# Reshaping a nanobody against a BppU N-terminal domain protein

The starting design is a 116-residue nanobody that sets its three CDR loops and part of its framework against strands and loops of its target, a BppU N-terminal domain-containing protein from a Gammaproteobacteria bacterium. All structures and binding effects here come from computation, not measurement.

Target: MASCAEEIHVGDIGTVFRIALTDCDVAVDLTGATTLEIIFLKPDATSVTKTATLFGVATDGVIQYSTIADDLDTAGIWKMQAKITLPTGTWSSDVEKFRVYTNLV

Starting nanobody: QVQLQESGGGLVQAGGSLRLSCVASGRGYRIGRGVWFRQAPGKERKFVAAIEDGVTNYAESVKGRFTISRDNAKNTVHLQMNSLKPEDTAVYYCHSAGDYDLEGYWGKGTQVTVSS

Co-folded model of the target and the binder:
Amino acid sequence: MASCAEEIHVGDIGTVFRIALTDCDVAVDLTGATTLEIIFLKPDATSVTKTATLFGVATDGVIQYSTIADDLDTAGIWKMQAKITLPTGTWSSDVEKFRVYTNLV
Amino acid sequence: QVQLQESGGGLVQAGGSLRLSCVASGRGYRIGRGVWFRQAPGKERKFVAAIEDGVTNYAESVKGRFTISRDNAKNTVHLQMNSLKPEDTAVYYCHSAGDYDLEGYWGKGTQVTVSS
């Protein structure tokens, strides 16, 4: 079975990362959140935290971040995790991995 | 509890080689990402090399001289250091995180001394 998948490359701008937050398979209601963040861990073990935005409505429990210049600066295996502050407390997503590839030049 | 133990450090003449090992122990813990850092006296800790899912990364100062590798059966990460220079003198630290974990564990370090 053939598929078309776009790989992420160093220097890509506008790559969208979306994280759905669930609690026992139920979307976490993000209404009233004071912070929406995605933590990225780079291949060299440094981390950066980005301010994320909602994707869709707050009750869907999805946040996103679109990359800008110099965000995707290192090829290798990256990890990401959402971190949300609600009036009721803080929530963290599961950690996800993704790969960033080198460019030809 | 999970512990990382480095070994293989020591004194070596410039141009020589050393092989560092970092073994993880603690029931159920498997190294996902293995990272080596080093810290020279009076300086900040610096990244040396990392391996995860067979993908390697190296600091520019060590590319071509150091090789990171992994033995999953022994839950061990290795750093083969060739063509050593006095500037490679430092305490070398192992850091490891599991596949789905941003925090991780640090070893206590092993001294590498390269004499001129």

Numbering is sequential along each chain, rather than by an antibody scheme. The nanobody's Glu52 and Asp53 (CDR2) and Asp99 (CDR3) form salt bridges with target Lys97, and Glu52 also pairs with target Lys79. In CDR3, Leu102 nestles among target Ile39, Leu41, Lys79, Gln81 and Val95. Framework residues Phe37 and Phe47 rest on target Ala45 and Asp44, respectively.

Every substitution is in the nanobody. Each mutant is compared with the template, the best design so far.

## 1. Positions 33, 53, 101 and 102

Problem: What follows from changing arginine 33 to methionine, aspartate 53 to phenylalanine, aspartate 101 to isoleucine and leucine 102 to valine?

Solution: The mutant ranks far lower and has no reliable docked structure. Phenylalanine cannot keep the salt bridge to target Lys97, and valine may underfill Leu102's site, but the effects cannot be separated.

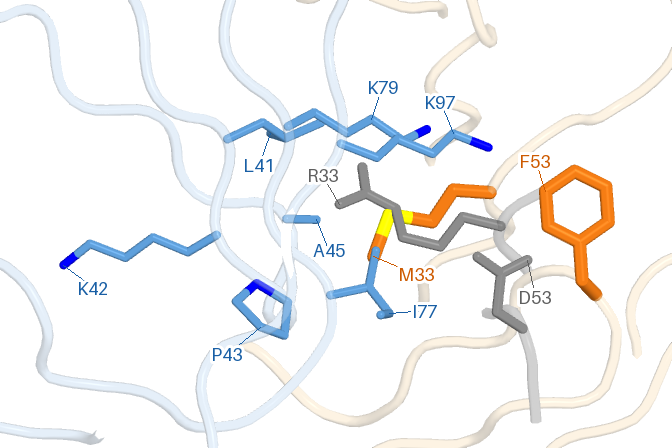
Arginine 33 to methionine and aspartate 53 to phenylalanine near target Leu41, Lys79 and Lys97, with old side chains gray, new ones orange and target residues blue. Throughout, dashed lines are the polar contacts of just the one model drawn; the text counts only contacts that most of the models share.

## 2. Position 57

Problem: How does asparagine 57 to glutamine fare in CDR2?

Solution: It is expected to reduce affinity. Asn57 hydrogen-bonds to the backbone of target Ala75. Glutamine's extra carbon may misplace the amide in this template, though the mutant's placement is too uncertain to tell.

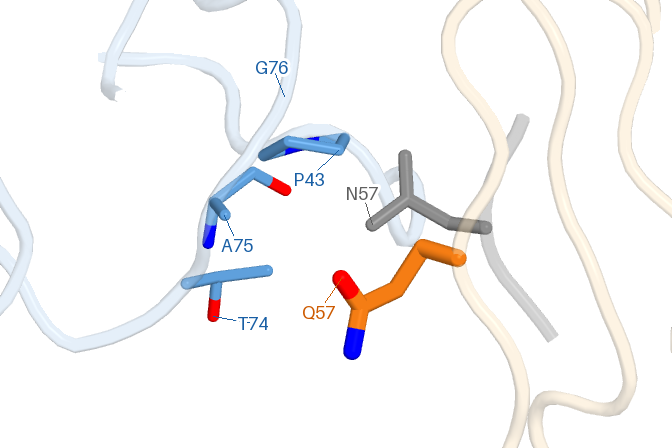
Asparagine 57 to glutamine, with target Pro43, Thr74 and Ala75.

## 3. Position 101

Problem: What does aspartate 101 to tryptophan do in CDR3?

Solution: It is predicted to be strongly deleterious. Asp101 only grazes target Lys79 and Val95, so its contacts explain little, and no dependable complex emerges. Bulk or lost charge could be responsible.

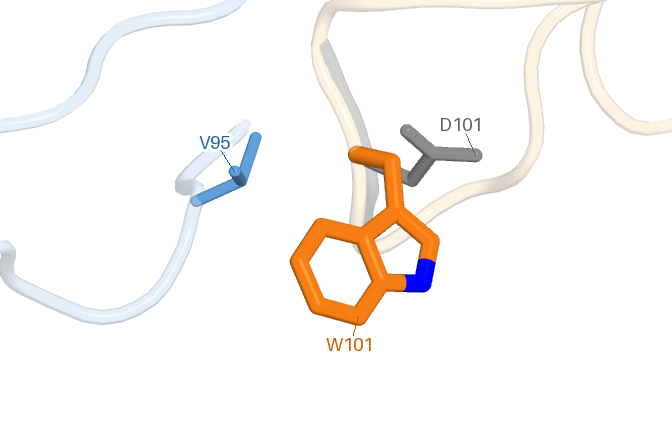
Aspartate 101 to tryptophan, with target Val95.

## 4. Positions 33, 34, 97 and 104

Problem: What about arginine 33 to tyrosine, glycine 34 to alanine, alanine 97 to phenylalanine and glycine 104 to alanine?

Solution: The combination is expected to hurt, and its binding mode is unresolved. Neither glycine steadily touches the target, and Ala97 just brushes target Lys79. Enlarging these small residues might strain the loops, but no single substitution can be blamed.

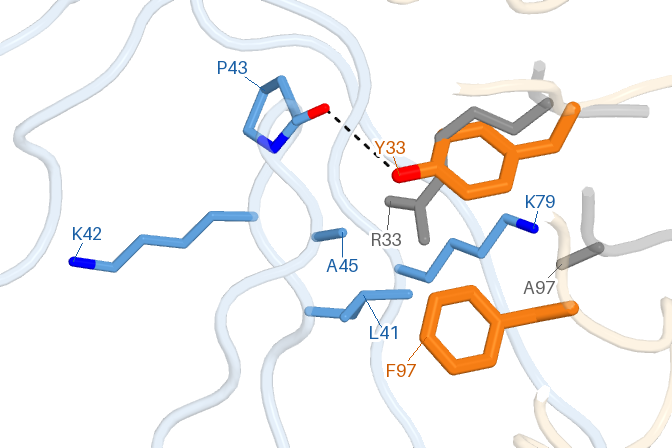
Arginine 33 to tyrosine and alanine 97 to phenylalanine, with target Leu41, Pro43 and Lys79.

## 5. Position 33

Problem: Does arginine 33 to lysine matter in CDR1?

Solution: It is predicted to be neutral, and the template stays. Arg33 leans on target Leu41 and hydrogen-bonds to the backbone of target Lys42. Lysine keeps that bond and trades Leu41 for packing and hydrogen bonding with target Pro43, apparently an even exchange.

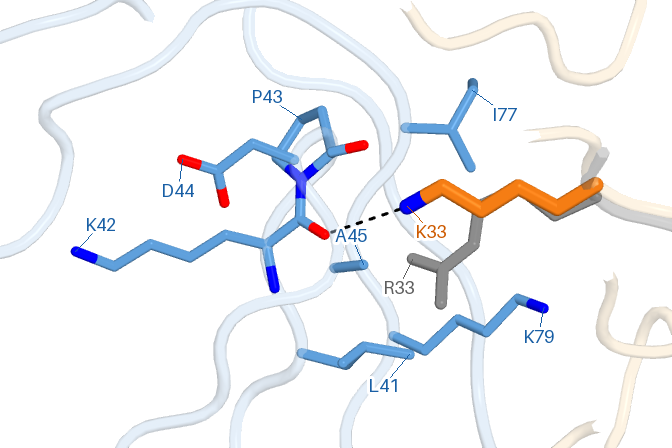
Arginine 33 to lysine, with target Leu41, Lys42 and Pro43.

## 6. Positions 35, 57, 99 and 102

Problem: What comes of valine 35 to leucine, asparagine 57 to aspartate, aspartate 99 to glutamate and leucine 102 to tyrosine?

Solution: They are predicted to destabilize the complex greatly, leaving no trustworthy arrangement. Val35 already touches target Ala45 and Leu102 is closely surrounded, so crowding by their larger replacements is one possibility.

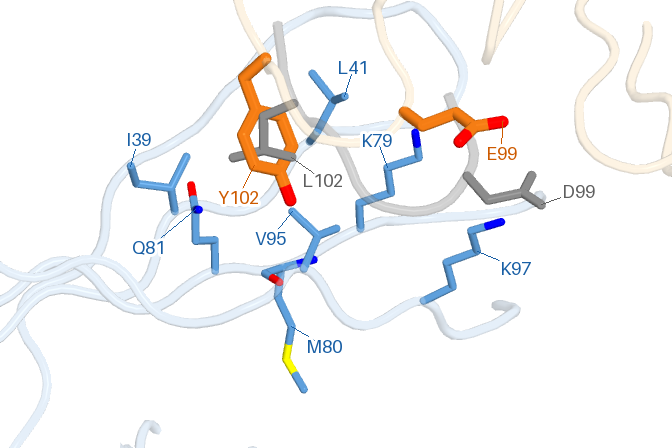
Leucine 102 to tyrosine and aspartate 99 to glutamate, with target Ile39, Leu41, Val95 and Lys97.

## 7. Position 55

Problem: What is the effect of valine 55 to isoleucine in CDR2?

Solution: The mutant ranks about level, so valine stays. Both side chains lie against target Ile77 and Arg99. The added carbon finds no new partner, which may explain the tie.

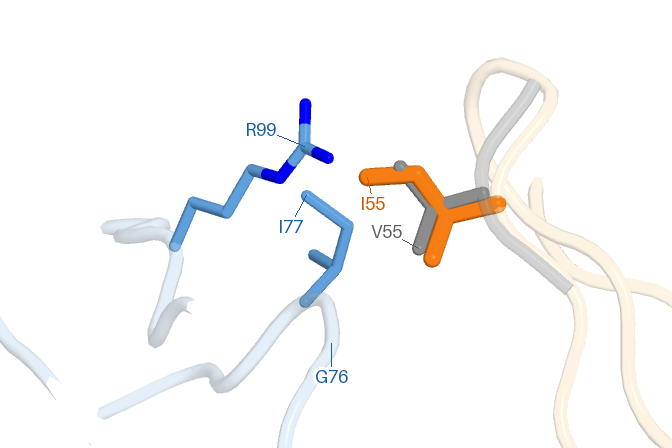
Valine 55 to isoleucine, with target Ile77 and Arg99.

## 8. Positions 33, 52, 99 and 100

Problem: How do arginine 33 to alanine, glutamate 52 to tyrosine, aspartate 99 to tyrosine and tyrosine 100 to valine combine?

Solution: They are expected to reduce affinity sharply, and the mutant cannot be placed with confidence. Acids that pair with the target's lysines disappear, as does the ring resting on target Val95. Any of these losses could contribute.

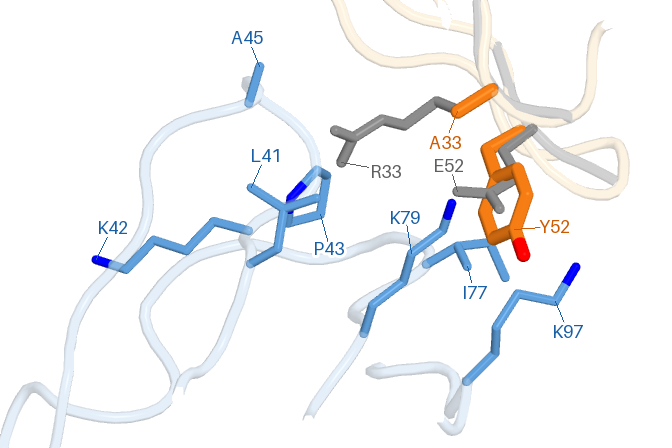
Arginine 33 to alanine and glutamate 52 to tyrosine, laid onto the template's pose, with target Leu41, Lys79 and Lys97.

## 9. Positions 35, 57, 99 and 101

Problem: What happens with valine 35 to glycine, asparagine 57 to glutamine, aspartate 99 to serine and aspartate 101 to glutamate?

Solution: The set is expected to enhance affinity, and this mutant becomes the template. Ser99 replaces the salt bridge to target Lys97 with a hydrogen bond, and both Ser99 and Glu101 now hydrogen-bond through their backbones to target Lys79. Gln57 gives up the bond to target Ala75 and settles against target Pro43 and Thr74.

Gly35 makes no steady contact where valine touched target Ala45. Elsewhere, Val55 gains target Gly76 and Arg33 leaves target Leu41. A better-seated CDR3 is a plausible explanation, but the credit belongs to the group. Gln57 ranked lower alone, so it either depends on its companions or is outweighed by them.

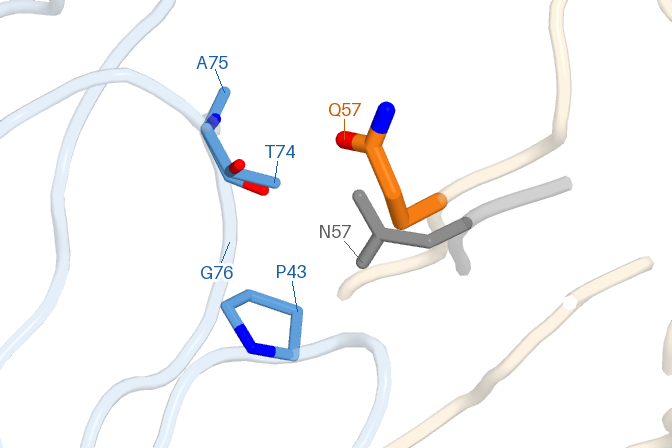
Asparagine 57 to glutamine, with target Pro43, Thr74 and Ala75.

## 10. Positions 50, 53, 95 and 99

Problem: What results from alanine 50 to asparagine, aspartate 53 to leucine, histidine 95 to threonine and serine 99 to isoleucine?

Solution: This mutant ranks far lower, with no settled binding mode. Ala50 and His95 hardly reach the target. The likelier cost is at 53 and 99, where hydrocarbon side chains replace polar partners of target Lys97.

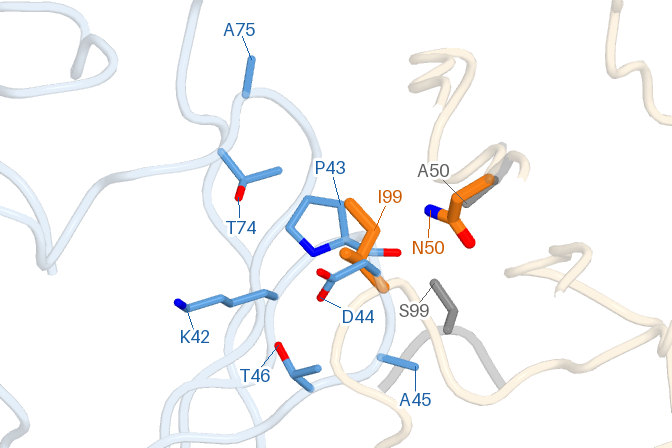
Serine 99 to isoleucine and alanine 50 to asparagine, laid onto the template's pose, with target Pro43, Asp44 and Ala45.

## 11. Positions 33, 52, 53 and 98

Problem: What about arginine 33 to isoleucine, glutamate 52 to arginine, aspartate 53 to phenylalanine and glycine 98 to aspartate?

Solution: These are predicted to be severely deleterious. Without a reliable structure, the old contacts offer the only clues. Both CDR2 acids go, and arginine brings positive charge toward target Lys79 and Lys97. A side chain at 98 might also disturb Gly98's backbone bond to target Lys79.

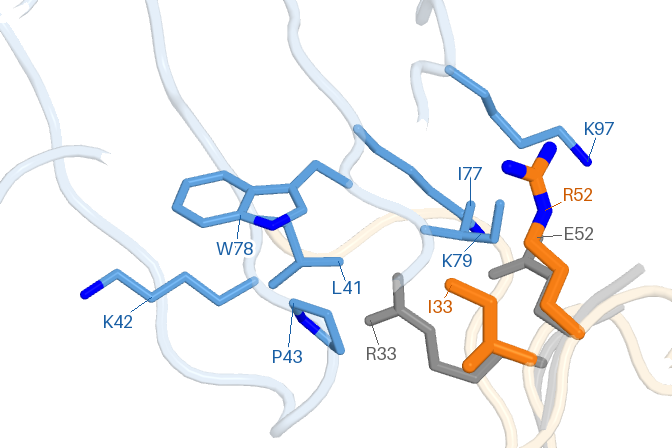
Arginine 33 to isoleucine and glutamate 52 to arginine, laid onto the template's pose, with target Ile77, Lys79 and Lys97.

## 12. Positions 52, 57, 101 and 102

Problem: How does the nanobody take glutamate 52 to aspartate, glutamine 57 to tyrosine, glutamate 101 to aspartate and leucine 102 to isoleucine?

Solution: The set is expected to hurt considerably, and the docking is uncertain. Charge is unchanged, which points toward geometry: Asp52 may be too short to span both target lysines, and isoleucine branches differently from leucine.

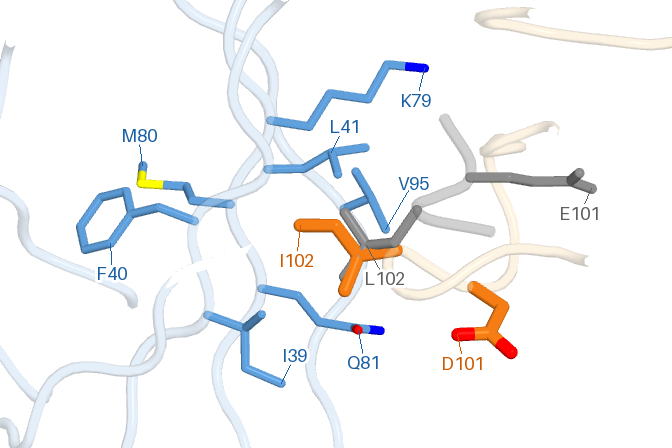
Leucine 102 to isoleucine and glutamate 101 to aspartate, with target Ile39, Leu41, Lys79 and Val95.

## 13. Positions 50, 52, 57 and 99

Problem: What follows from alanine 50 to tryptophan, glutamate 52 to isoleucine, glutamine 57 to tryptophan and serine 99 to tryptophan?

Solution: The mutant ranks much lower and yields no credible complex. Isoleucine cannot form Glu52's salt bridges, and the large rings may not fit where smaller residues sat.

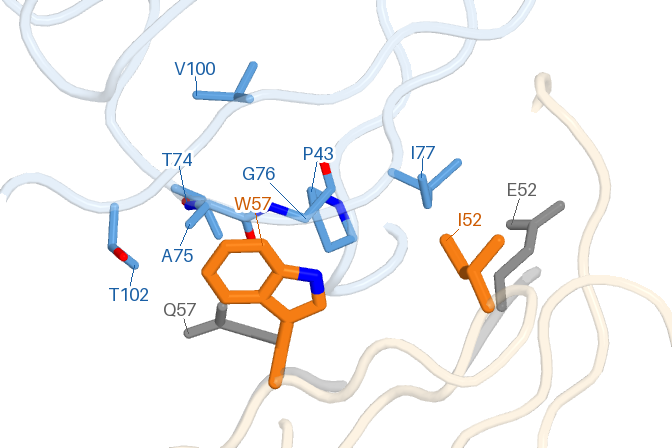
Glutamine 57 to tryptophan and glutamate 52 to isoleucine, laid onto the template's pose, with target Pro43, Thr74 and Ile77.

## 14. Position 33

Problem: What does arginine 33 to tyrosine do on its own?

Solution: It is expected to enhance affinity greatly, giving a new template. Arg33 hydrogen-bonds to the backbones of target Lys42 and Ile77 and touches target Pro43, but holds its positive charge close to target Lys79. Tyr33 stays against Pro43 and hydrogen-bonds to that residue's backbone instead, while Val55 loses target Gly76.

Relieving the repulsion while setting a ring against proline probably explains the gain, and fits the earlier tie with lysine, which keeps the charge. Uncharged residues here, including tyrosine in mutant 4, previously ranked lower, but always alongside other substitutions.

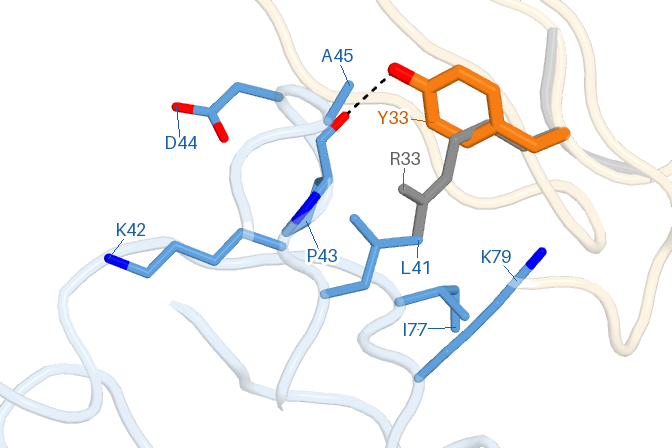
Arginine 33 to tyrosine, with target Lys42, Pro43, Ile77 and Lys79.

## 15. Position 57

Problem: How does glutamine 57 to aspartate fare?

Solution: It is predicted to destabilize the complex. In this template Gln57 lies against target Ala75, whereas Asp57 touches target Pro43. The acid gains no salt bridge, so it may pay for shedding water with little return.

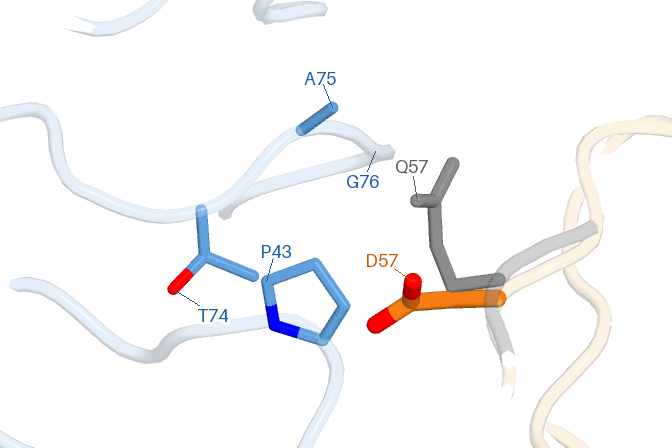
Glutamine 57 to aspartate, with target Pro43 and Ala75.

## 16. Positions 52, 57, 99 and 102

Problem: What comes of glutamate 52 to aspartate, glutamine 57 to tyrosine, serine 99 to aspartate and leucine 102 to isoleucine?

Solution: Together they are expected to reduce affinity steeply. Asp52 keeps its salt bridge to target Lys97 but loses target Lys79. Asp99 also pairs with Lys97, yet lacks serine's backbone bond to Lys79.

Ile102 no longer reaches target Ile39 or Gln81, Tyr57 shifts from target Ala75 to Pro43 and Thr74, and Tyr100 loses its contact with target Lys97. The restored salt bridge seemingly cannot offset the looser hold elsewhere.

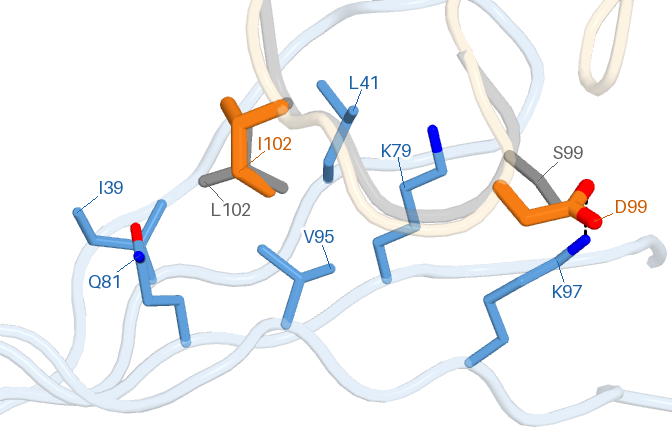
Leucine 102 to isoleucine and serine 99 to aspartate, with target Ile39, Lys79, Gln81 and Lys97.

## 17. Position 50

Problem: What is the effect of alanine 50 to aspartate in CDR2?

Solution: It is predicted to be highly deleterious, and no convincing complex forms. Ala50 only skims target Pro43, so lost contact hardly explains this. The new charge may be partly buried or repelled by target Asp44.

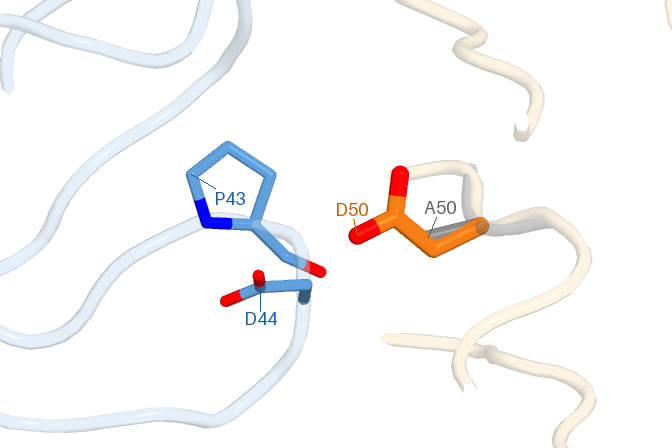
Alanine 50 to aspartate, laid onto the template's pose, with target Pro43 and Asp44.

## What this target wants

The best design is mutant 14, carrying Tyr33, Gly35, Gln57, Ser99 and Glu101. It ranks far higher than the start, and its interface is predicted with confidence.

Final nanobody: QVQLQESGGGLVQAGGSLRLSCVASGRGYRIGYGGWFRQAPGKERKFVAAIEDGVTQYAESVKGRFTISRDNAKNTVHLQMNSLKPEDTAVYYCHSAGSYELEGYWGKGTQVTVSS

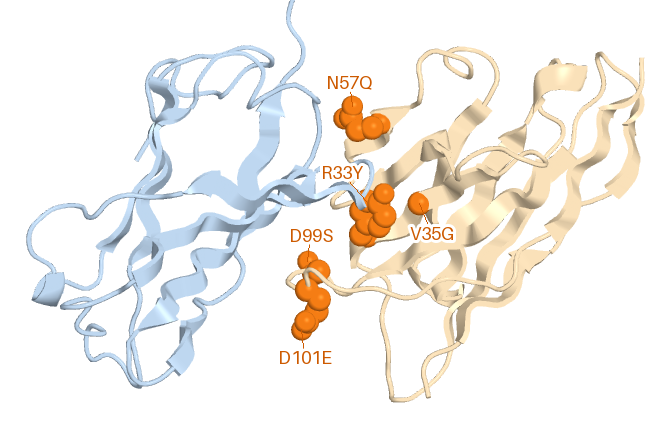
The whole final complex, with the target pale blue, the nanobody pale orange and side chains that differ from the start as orange spheres.

The predictions favor a binder organized around target Lys79 and Lys97. Glutamate at 52 reaches both, aspartate at 53 and a small polar serine at 99 engage Lys97, and the backbones of Gly98, Ser99 and Glu101 bond to Lys79. Most of these roles are inferred from contacts and combined substitutions.

Around that polar center, the models favor leucine at 102 against target Ile39, Leu41 and Val95, tyrosine at 100 on Val95 and Lys97, and valine or isoleucine at 55 on Ile77 and Arg99. Framework Phe37 and Phe47 cover the target's Asp44 and Ala45. The clearest single gain is an uncharged tyrosine at 33, against target Pro43.

The predictions argue against positive charge at 33, aspartate at 50 or 57, and tryptophan at 101. More tentatively, they discourage removing the CDR2 acids, shortening Glu52 or reshaping Leu102.